# Reshaping a minibinder against Globin-3

How does a small protein hold on to a surface where positive, negative and nonpolar side chains lie close together? This is the problem posed by a mostly helical site on Globin-3 from Paramphistomum epiclitum. Covering nonpolar groups is generally favorable, but polar groups stripped of water need new partners.

The target sequence is: TLTKHEQDILLKELGPHVDTPAHIVETGLGAYHALFTAHPQYIIHFSRLEGHTIENVMQSEGIKHYARTLTEAIVHMLKEISNDAEVKKIAAQYGKDHTSRKVTKDEFMSGEPIFTKYFQNLVKDAEGKAAVEKFLKHVFPMMAAEI

The 94-residue minibinder starts as: SLREAALAYLRRKLRELQQGRYRDGYYAADSPAGEAYYREMRELEREMEELREELRSRLSPEEFARFEEEQRERWREFFTSPEPEDYFEELEAQ

Co-folded model of the target and the binder:
Amino acid sequence: TLTKHEQDILLKELGPHVDTPAHIVETGLGAYHALFTAHPQYIIHFSRLEGHTIENVMQSEGIKHYARTLTEAIVHMLKEISNDAEVKKIAAQYGKDHTSRKVTKDEFMSGEPIFTKYFQNLVKDAEGKAAVEKFLKHVFPMMAAEI
Amino acid sequence: SLREAALAYLRRKLRELQQGRYRDGYYAADSPAGEAYYREMRELEREMEELREELRSRLSPEEFARFEEEQRERWREFFTSPEPEDYFEELEAQ
């Protein structure tokens, strides 16, 4: 798992992106925009996005809800990253309660490199960028285990 | 003062949201708990915007800027601070 130093870097550099409700939502919207740009077919896995297409999904109320929950789960797991039992509990709950009932483990895991790149772009320090990848590669399998 | 009352209200509502945040299912966007949490968060944002507009009309520019900074600090604390280890134990004791 991450060292304390790595955790501190990420909380510091991600702080401005998660320090208000609007920033929480915007950060998650960016992540989902990146996901749907790479995999527009994945929109069908999100029940709150029914009837939307890549051209209009990012303005929907449904995507804002998913964006908020994604970002809050990521920040919560990051805050607890030194406590592996707690991180596993959070990841398992997010994976179990995931909104896409038809998504496969492989489809879910295909999002990891997309989100890794997106969150790396929010971080300036090379050590921080490496920590983003380490963090997401640690927690994504934990979430996928419940799918 | 009105500023202090608004910040106390925000602090209380964030504490309530924190307690609900760790209830089963709030991370699931389709669950009743997740939906309730999202709805409560949006309502708080709307309420704080209304208070913000009222305070803008009543406070000096400097006092208003201070309120804005203090409000932002409360939200930052809510989203980024470590959770107390005993928090889940308190919720489960209910």
């Amino acid at each position: 798992t991450l060292t304390k130093h790595e955790q501190d870097i990420l909380l510091k550099e991600l702080g401005p992106h998660v320090d208000t409700p609007a920033h929480i939502v915007e950060t998650g919207l960016g992540a989902y925009h990146a996901l749907f740009t790479a995999h527009p077919q994945y929109i069908i896995h999100f029940s709150r996005l029914e009837g939307h297409t890549i051209e209009n999904v990012m303005q929907s109320e449904g995507i804002k809800h998913y964006a908020r929950t994604l970002t809050e789960a990521i920040v919560h797991m990051l805050k607890e990253i030194s406590n592996d039992a707690e991180v596993k509990k959070i990841a398992a709950q997010y994976g179990k309660d995931h909104t896409s009932r038809k998504v496969t483990k492989d489809e879910f895991m295909s999002g990891e490199p997309i989100f890794t790149k997106y969150f790396q772009n929010l971080v300036k320090d090379a050590e921080g960028k490496a920590a983003v990848e380490k963090f997401l590669k640690h927690v994504f399998p934990m979430m996928a285990a419940e799918i | 003062s009105l500023r202090e009352a608004a910040l106390a209200y925000l602090r209380r509502k964030l504490r309530e949201l924190q307690q609900g945040r760790y209830r089963d299912g709030y991370y699931a966007a389709d669950s009743p708990a997740g939906e309730a949490y999202y709805r409560e968060m949006r309502e708080l944002e709307r309420e704080m915007e209304e208070l913000r507009e009222e305070l803008r009309s009543r406070l000096s520019p400097e006092e208003f800027a201070r309120f804005e900074e203090e409000q932002r600090e409360r939200w930052r604390e809510f989203f980024t601070s470590p959770e107390p280890e005993d928090y889940f134990e308190e919720l489960e004791a209910q």

All structures and outcomes here are computed predictions, and none comes from an experiment. Each trial makes substitutions in the baseline, the best binder design so far.

## Trial 1: A29S

What does adding a hydroxyl to a binder loop, through A29S, accomplish? Predicted binding is about the same. The starting design has no reliably modelled position on the target, and although the new serine rests against target D97, that contact brings no clear advantage. The start remains the baseline.

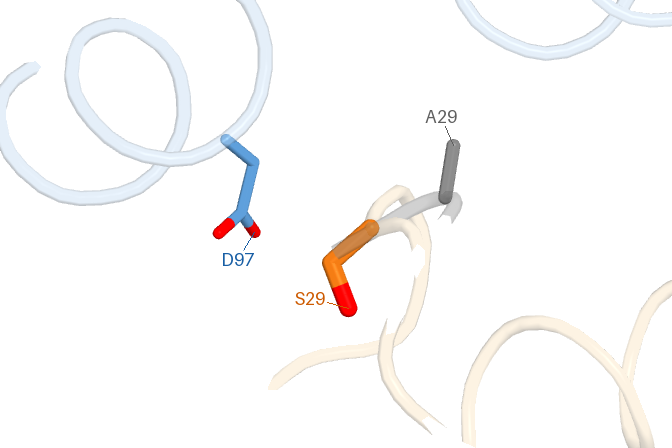
A29S near target D97, with the old binder laid onto the new pose, the old side chain gray, the new one orange and the target residue blue. Dashes in these pictures mark polar contacts in a single prediction; some don't hold up in repeat predictions, and the text doesn't count them.

## Trial 2: F79L, T80W and E83K

How does the binder fare with F79L and T80W in helix 3, plus E83K in a loop? Predicted affinity is lower. Neither design docks convincingly, so contacts cannot explain the drop or single out a substitution. All three are discarded.

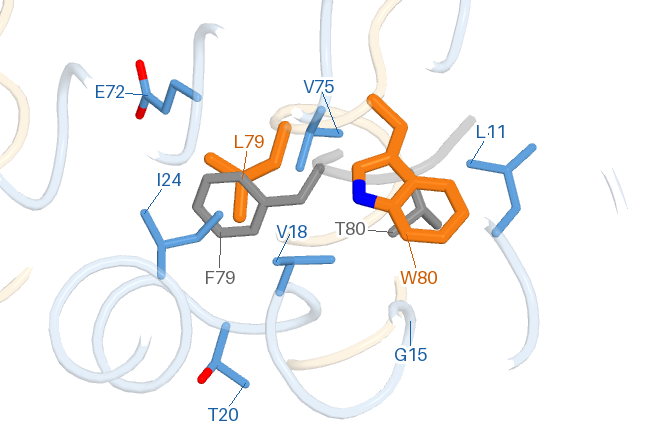
F79L and T80W with target L11, G15, V18, T20, I24, E72 and V75.

## Trial 3: W75L

Does W75L, which shrinks a large side chain in helix 3, make a difference? Predicted binding hardly changes. The binder's placement is uncertain with either residue, and the baseline keeps tryptophan.

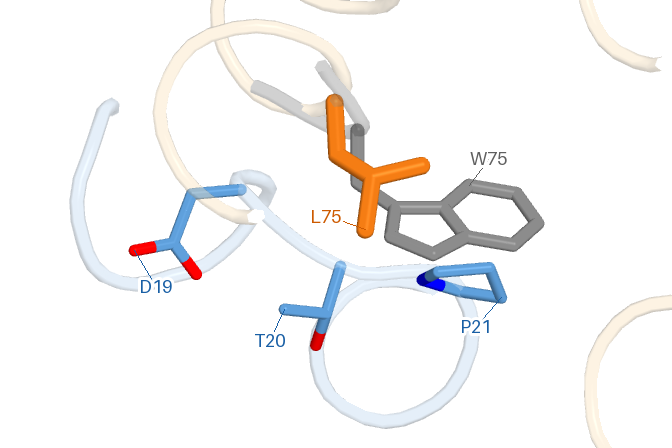
W75L with target D19, T20 and P21.

## Trial 4: Y38Q

What follows when Y38Q trades an aromatic ring in helix 2 for an amide? Predicted binding is far stronger. Where there was no dependable pose, Q38 now lies against target H65 and R68 and hydrogen-bonds to both, as well as to target T69 and the backbone of H65.

An amide can both donate and accept hydrogen bonds, which plausibly suits this polar patch and helps an unsettled binder adopt one orientation. This design becomes the baseline.

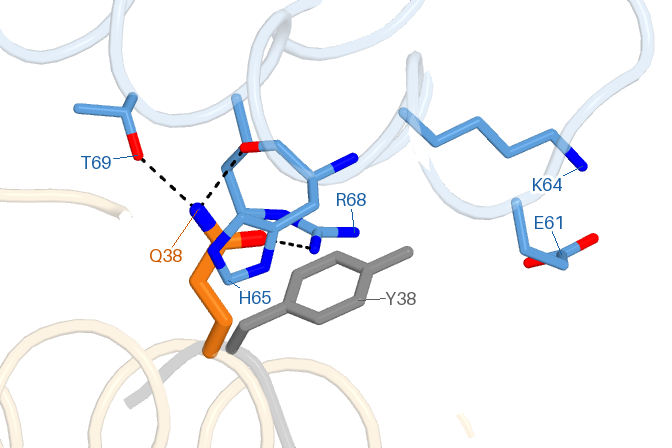
Y38Q with target E61, K64, H65, R68 and T69.

## Trial 5: E35D, T80L and P82R

What is the joint effect of E35D in helix 2, T80L in helix 3 and P82R in the following loop? Predicted affinity is higher. The shorter D35 keeps the salt bridge to target R48, though it no longer packs there. Binder residue 80 shifts from target V75 to G15, whose lack of a side chain may leave room for leucine. Binder P82 only grazed target K79, while R82 sits near target K4, a potentially repulsive pairing.

Elsewhere, the binder's backbone gains hydrogen bonds to target R48 and K79, while binder Y27 loses target A73 and H76. No single substitution can take the credit, and all three enter the baseline.

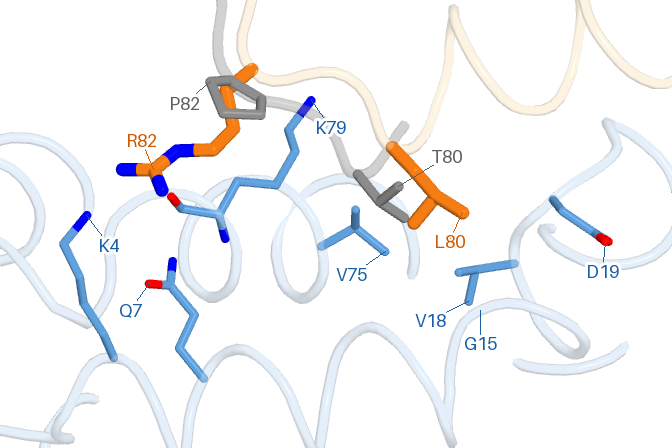
T80L and P82R with target K4, Q7, G15, V18, D19, V75 and K79.

## Trial 6: Y22E

What happens when Y22E puts an acid in helix 1? The result is slightly stronger predicted binding. Tyrosine leaned on target H76, whereas glutamate has no lasting partner. The benefit may be indirect: binder Y27 regains target A73 and H76, including a hydrogen bond to the histidine, and binder R21 is no longer near the like charge of target K79. Y22E joins the baseline.

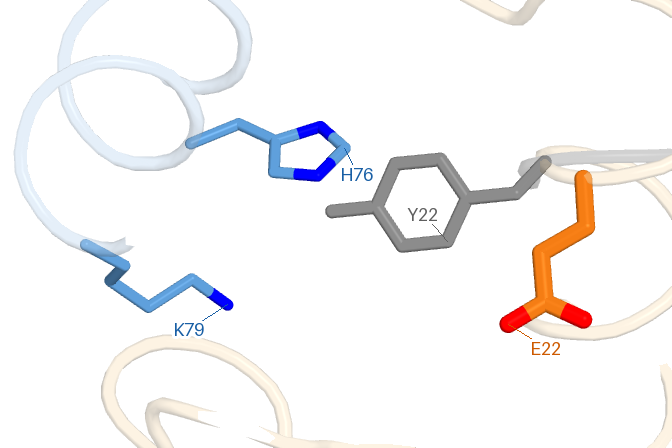
Y22E with target H76 and K79.

## Trial 7: F79Y

How does helix 3 take the extra hydroxyl of F79Y? Predicted affinity is essentially unchanged. Both rings cover target T20, P21, I24 and E72, although tyrosine loses the contact with target D19 and the backbone hydrogen bond to target K79. New salt bridges from binder R72 and R76 to D19 may compensate. The baseline retains F79.

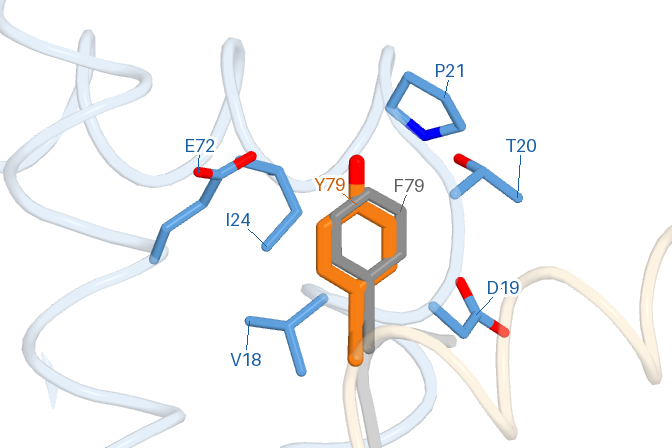
F79Y with target V18, D19, T20, P21, I24 and E72.

## Trial 8: S31Y, R76N and F78W

What comes of combining S31Y in a loop with R76N and F78W in helix 3? Predicted binding is far weaker. Binder S31 and F78 only brushed target R48 and K79, respectively, and binder R76 rested on target D19. Now the binder cannot be placed with confidence. The two larger rings may crowd the interface, but the individual effects cannot be separated. None is kept.

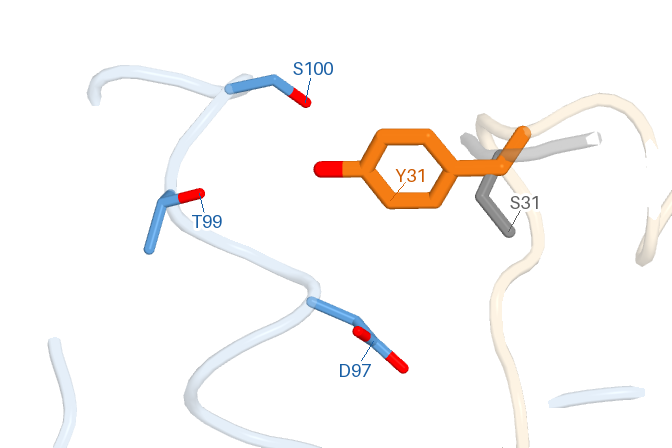
S31Y with target D97, T99 and S100.

## Trial 9: F79W

What does enlarging the ring through F79W do in helix 3? It leaves predicted affinity much lower. Tryptophan still touches target I24 and E72 and reaches V18 and V75, but it gives up target D19, T20 and P21 and the backbone hydrogen bond to K79. Since tyrosine is tolerated, the likely difficulty is fitting a fused double ring where a single ring sits well. F79 stays.

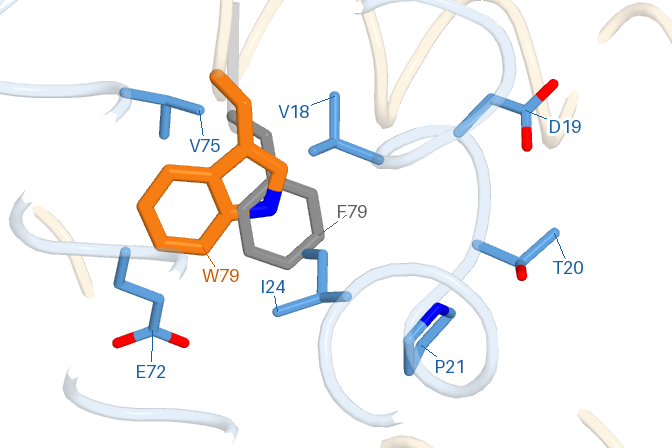
F79W with target V18, D19, T20, P21, I24, E72 and V75.

## Trial 10: D30H

Does it matter if D30H removes a negative charge from a binder loop? Predicted binding holds roughly steady. The salt bridges to target R48 and R101 disappear, but so does the like-charge pairing with target D97. Histidine keeps the hydrogen bond to target Y66 and the backbone hydrogen bond to D97, and lies against both residues and R48. Gains and losses may cancel, and the baseline keeps D30.

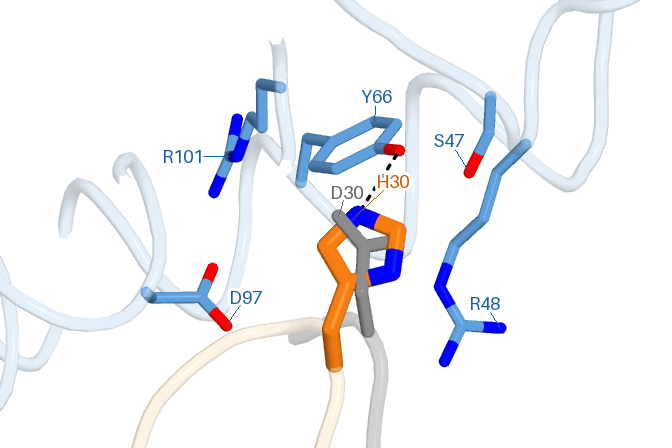
D30H with target S47, R48, Y66, D97 and R101.

## Trial 11: R76A

What happens when R76A trims a long, charged side chain in helix 3? There is little change in predicted affinity. Arginine pressed against target D19, while alanine meets it through a hydrogen bond between backbones. Binder R72 also gains a salt bridge to D19, perhaps standing in for the missing arginine. The substitution is not adopted.

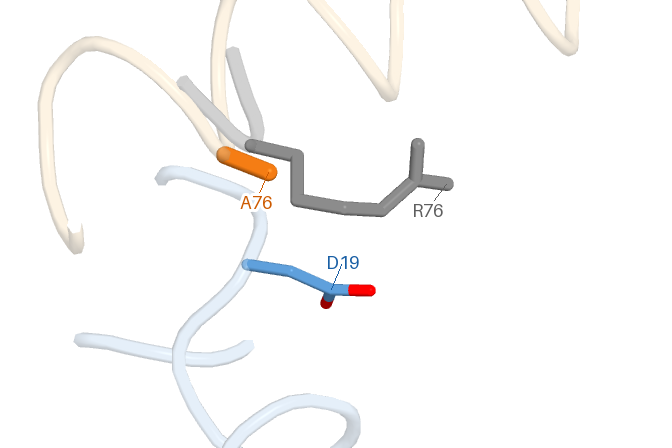
R76A with target D19.

## Trial 12: S81Y

How does the loop after helix 3 respond to the bulk of S81Y? Predicted binding is comparable to the baseline's. Either residue hydrogen-bonds to target K79 through its backbone, which probably explains why the side chain matters little. S81 remains.

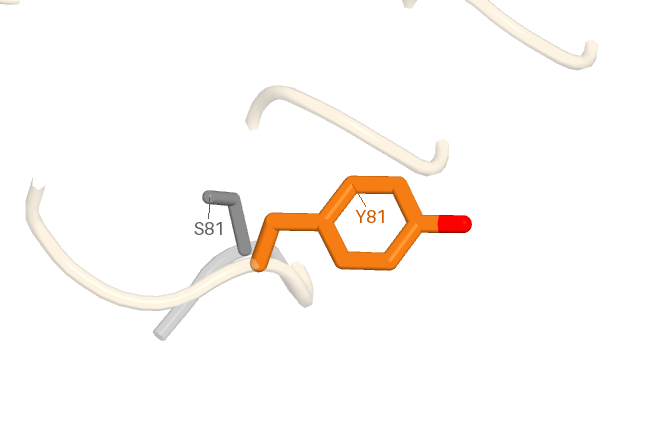
S81Y, with no target residue close enough to be drawn.

## Trial 13: E50A, Q71V and F79Y

What if E50A in helix 2 accompanies Q71V and F79Y in helix 3? Predicted affinity stays about level. Binder positions 50 and 71 have no persistent target contact before or after, and Y79 reproduces the contacts of phenylalanine, again suggesting that either single ring fits. The baseline is unchanged.

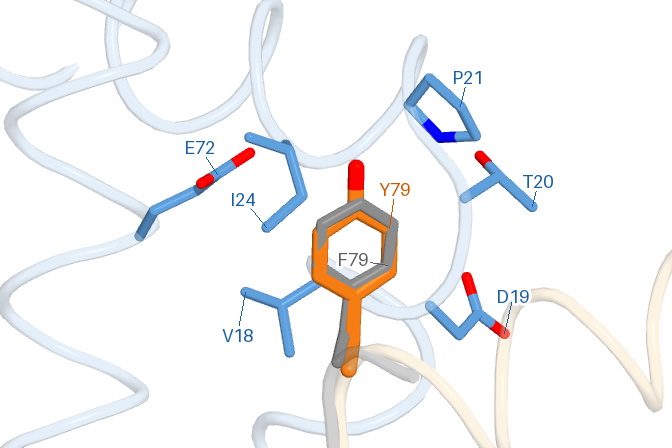
F79Y, one of this trial's substitutions, with target V18, D19, T20, P21, I24 and E72.

## Trial 14: Q38Y

What happens when Q38Y restores the original residue in helix 2? Predicted binding is about the same. Glutamine's hydrogen bonds to target H65, R68 and T69 give way to a ring that lies against target R68, T69 and E72 and hydrogen-bonds to E72.

The large gain in trial 4 therefore seems to depend on context. With the substitutions from trials 5 and 6 present, the binder may be settled enough to use tyrosine too. Q38 stays in the baseline.

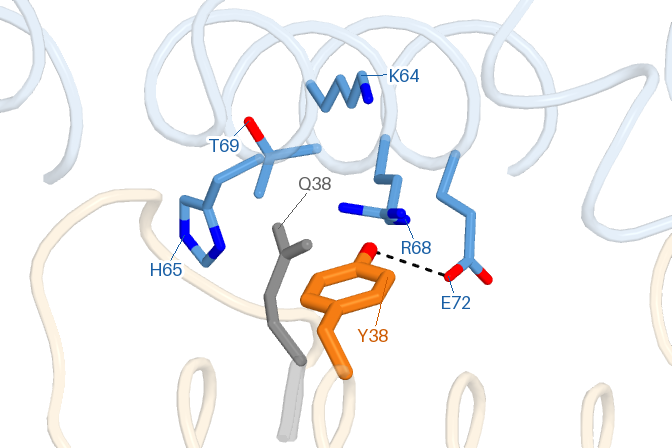
Q38Y with target K64, H65, R68, T69 and E72.

## Trial 15: Y37N

How does Y37N, a ring-to-amide change at the neighboring position in helix 2, turn out? Predicted affinity is far lower. Tyrosine both touches and hydrogen-bonds to target E72, whereas asparagine, probably too short to reach, finds no stable partner. Binder F79 and L80 also lose contacts, suggesting that the disturbance spreads to helix 3. Y37 is retained.

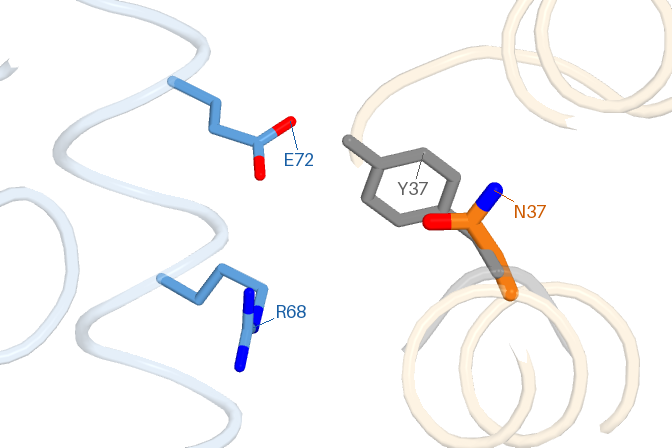
Y37N with target R68 and E72.

## Trial 16: Q38E

What results when Q38E turns the helix 2 amide into an acid of similar shape? Predicted binding is weaker. Glutamate stays against target H65 and R68 and forms a salt bridge with R68, but loses the hydrogen bonds to target H65 and T69. Glutamine and tyrosine can both donate a hydrogen bond, which a carboxylate cannot, and a partly buried charge is costly to strip of water. Either factor may outweigh the salt bridge. The baseline keeps Q38.

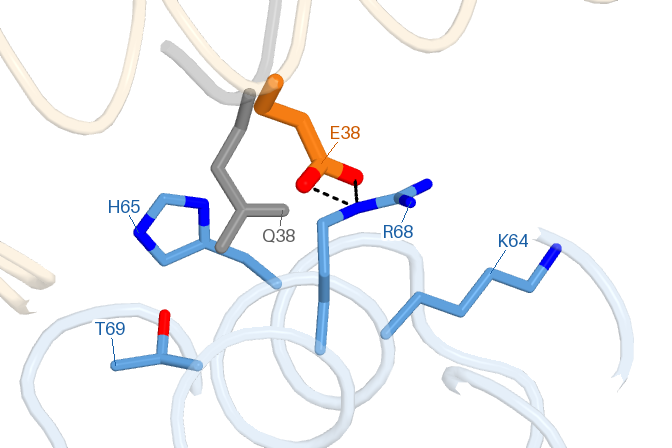
Q38E with target K64, H65, R68 and T69.

## Trial 17: S81G

What is the effect of S81G, which removes a side chain from the loop after helix 3? Predicted affinity scarcely moves. Serine's backbone hydrogen bond to target K79 dwindles to a glancing contact, while binder R76 gains a salt bridge to target D19. The lost bond appears dispensable or replaceable. S81G is not carried forward.

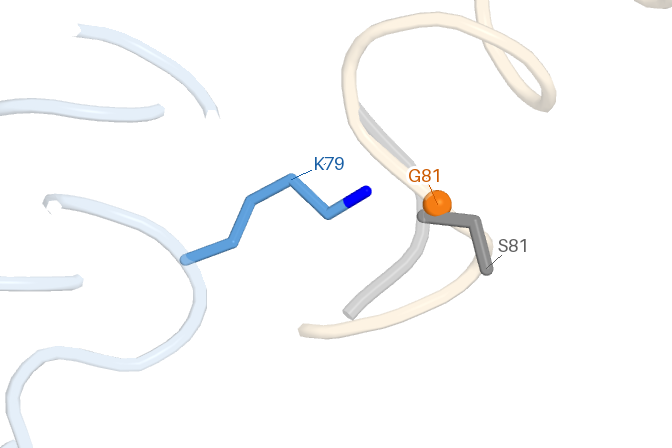
S81G with target K79.

## The resulting design

The best design overall is the one from trial 6, carrying Y22E, E35D, Y38Q, T80L and P82R. Its predicted binding is far stronger than that of the start, and its interface is modelled with confidence.

Its sequence is: SLREAALAYLRRKLRELQQGRERDGYYAADSPAGDAYQREMRELEREMEELREELRSRLSPEEFARFEEEQRERWREFFLSREPEDYFEELEAQ

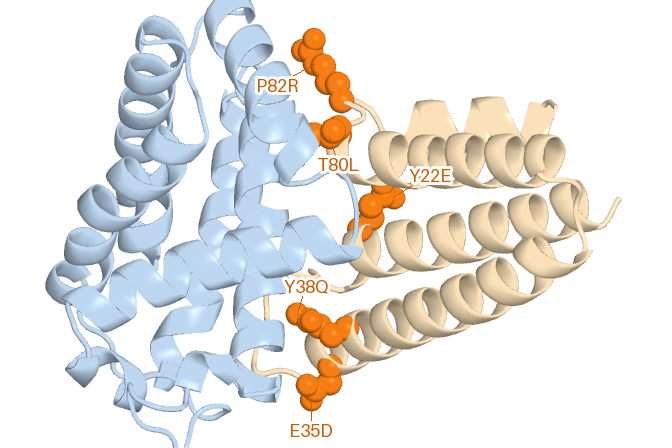
The final complex, with the target pale blue, the binder pale orange and the side chains that differ from the start as orange spheres.

## What this target wants from a binder

In binder helix 2, the predictions favor tyrosine at position 37, reaching target E72, and a neutral hydrogen-bonding residue at 38, beside target R68 and T69. Glutamine serves there, as does tyrosine in the improved design. In helix 3, they favor phenylalanine or tyrosine at 79, over target T20, P21 and I24. Binder L80 covers target G15, V18 and D19, although its own contribution is not isolated.

The binder's first loop also carries much of the modelled interface. Its Y27, never varied, lies among target A73, H76, I90 and Y94, and position 30 meets target R48 and Y66 with either aspartate or histidine. Binder positions 76 and 81 tolerate the single substitutions tried.

The predictions argue against a short amide at binder position 37, an acid at 38, tryptophan at 79, and the combination of S31Y, R76N and F78W. Despite the many charges at this site, they appear to favor well-fitting rings and neutral hydrogen bonds over any one salt bridge.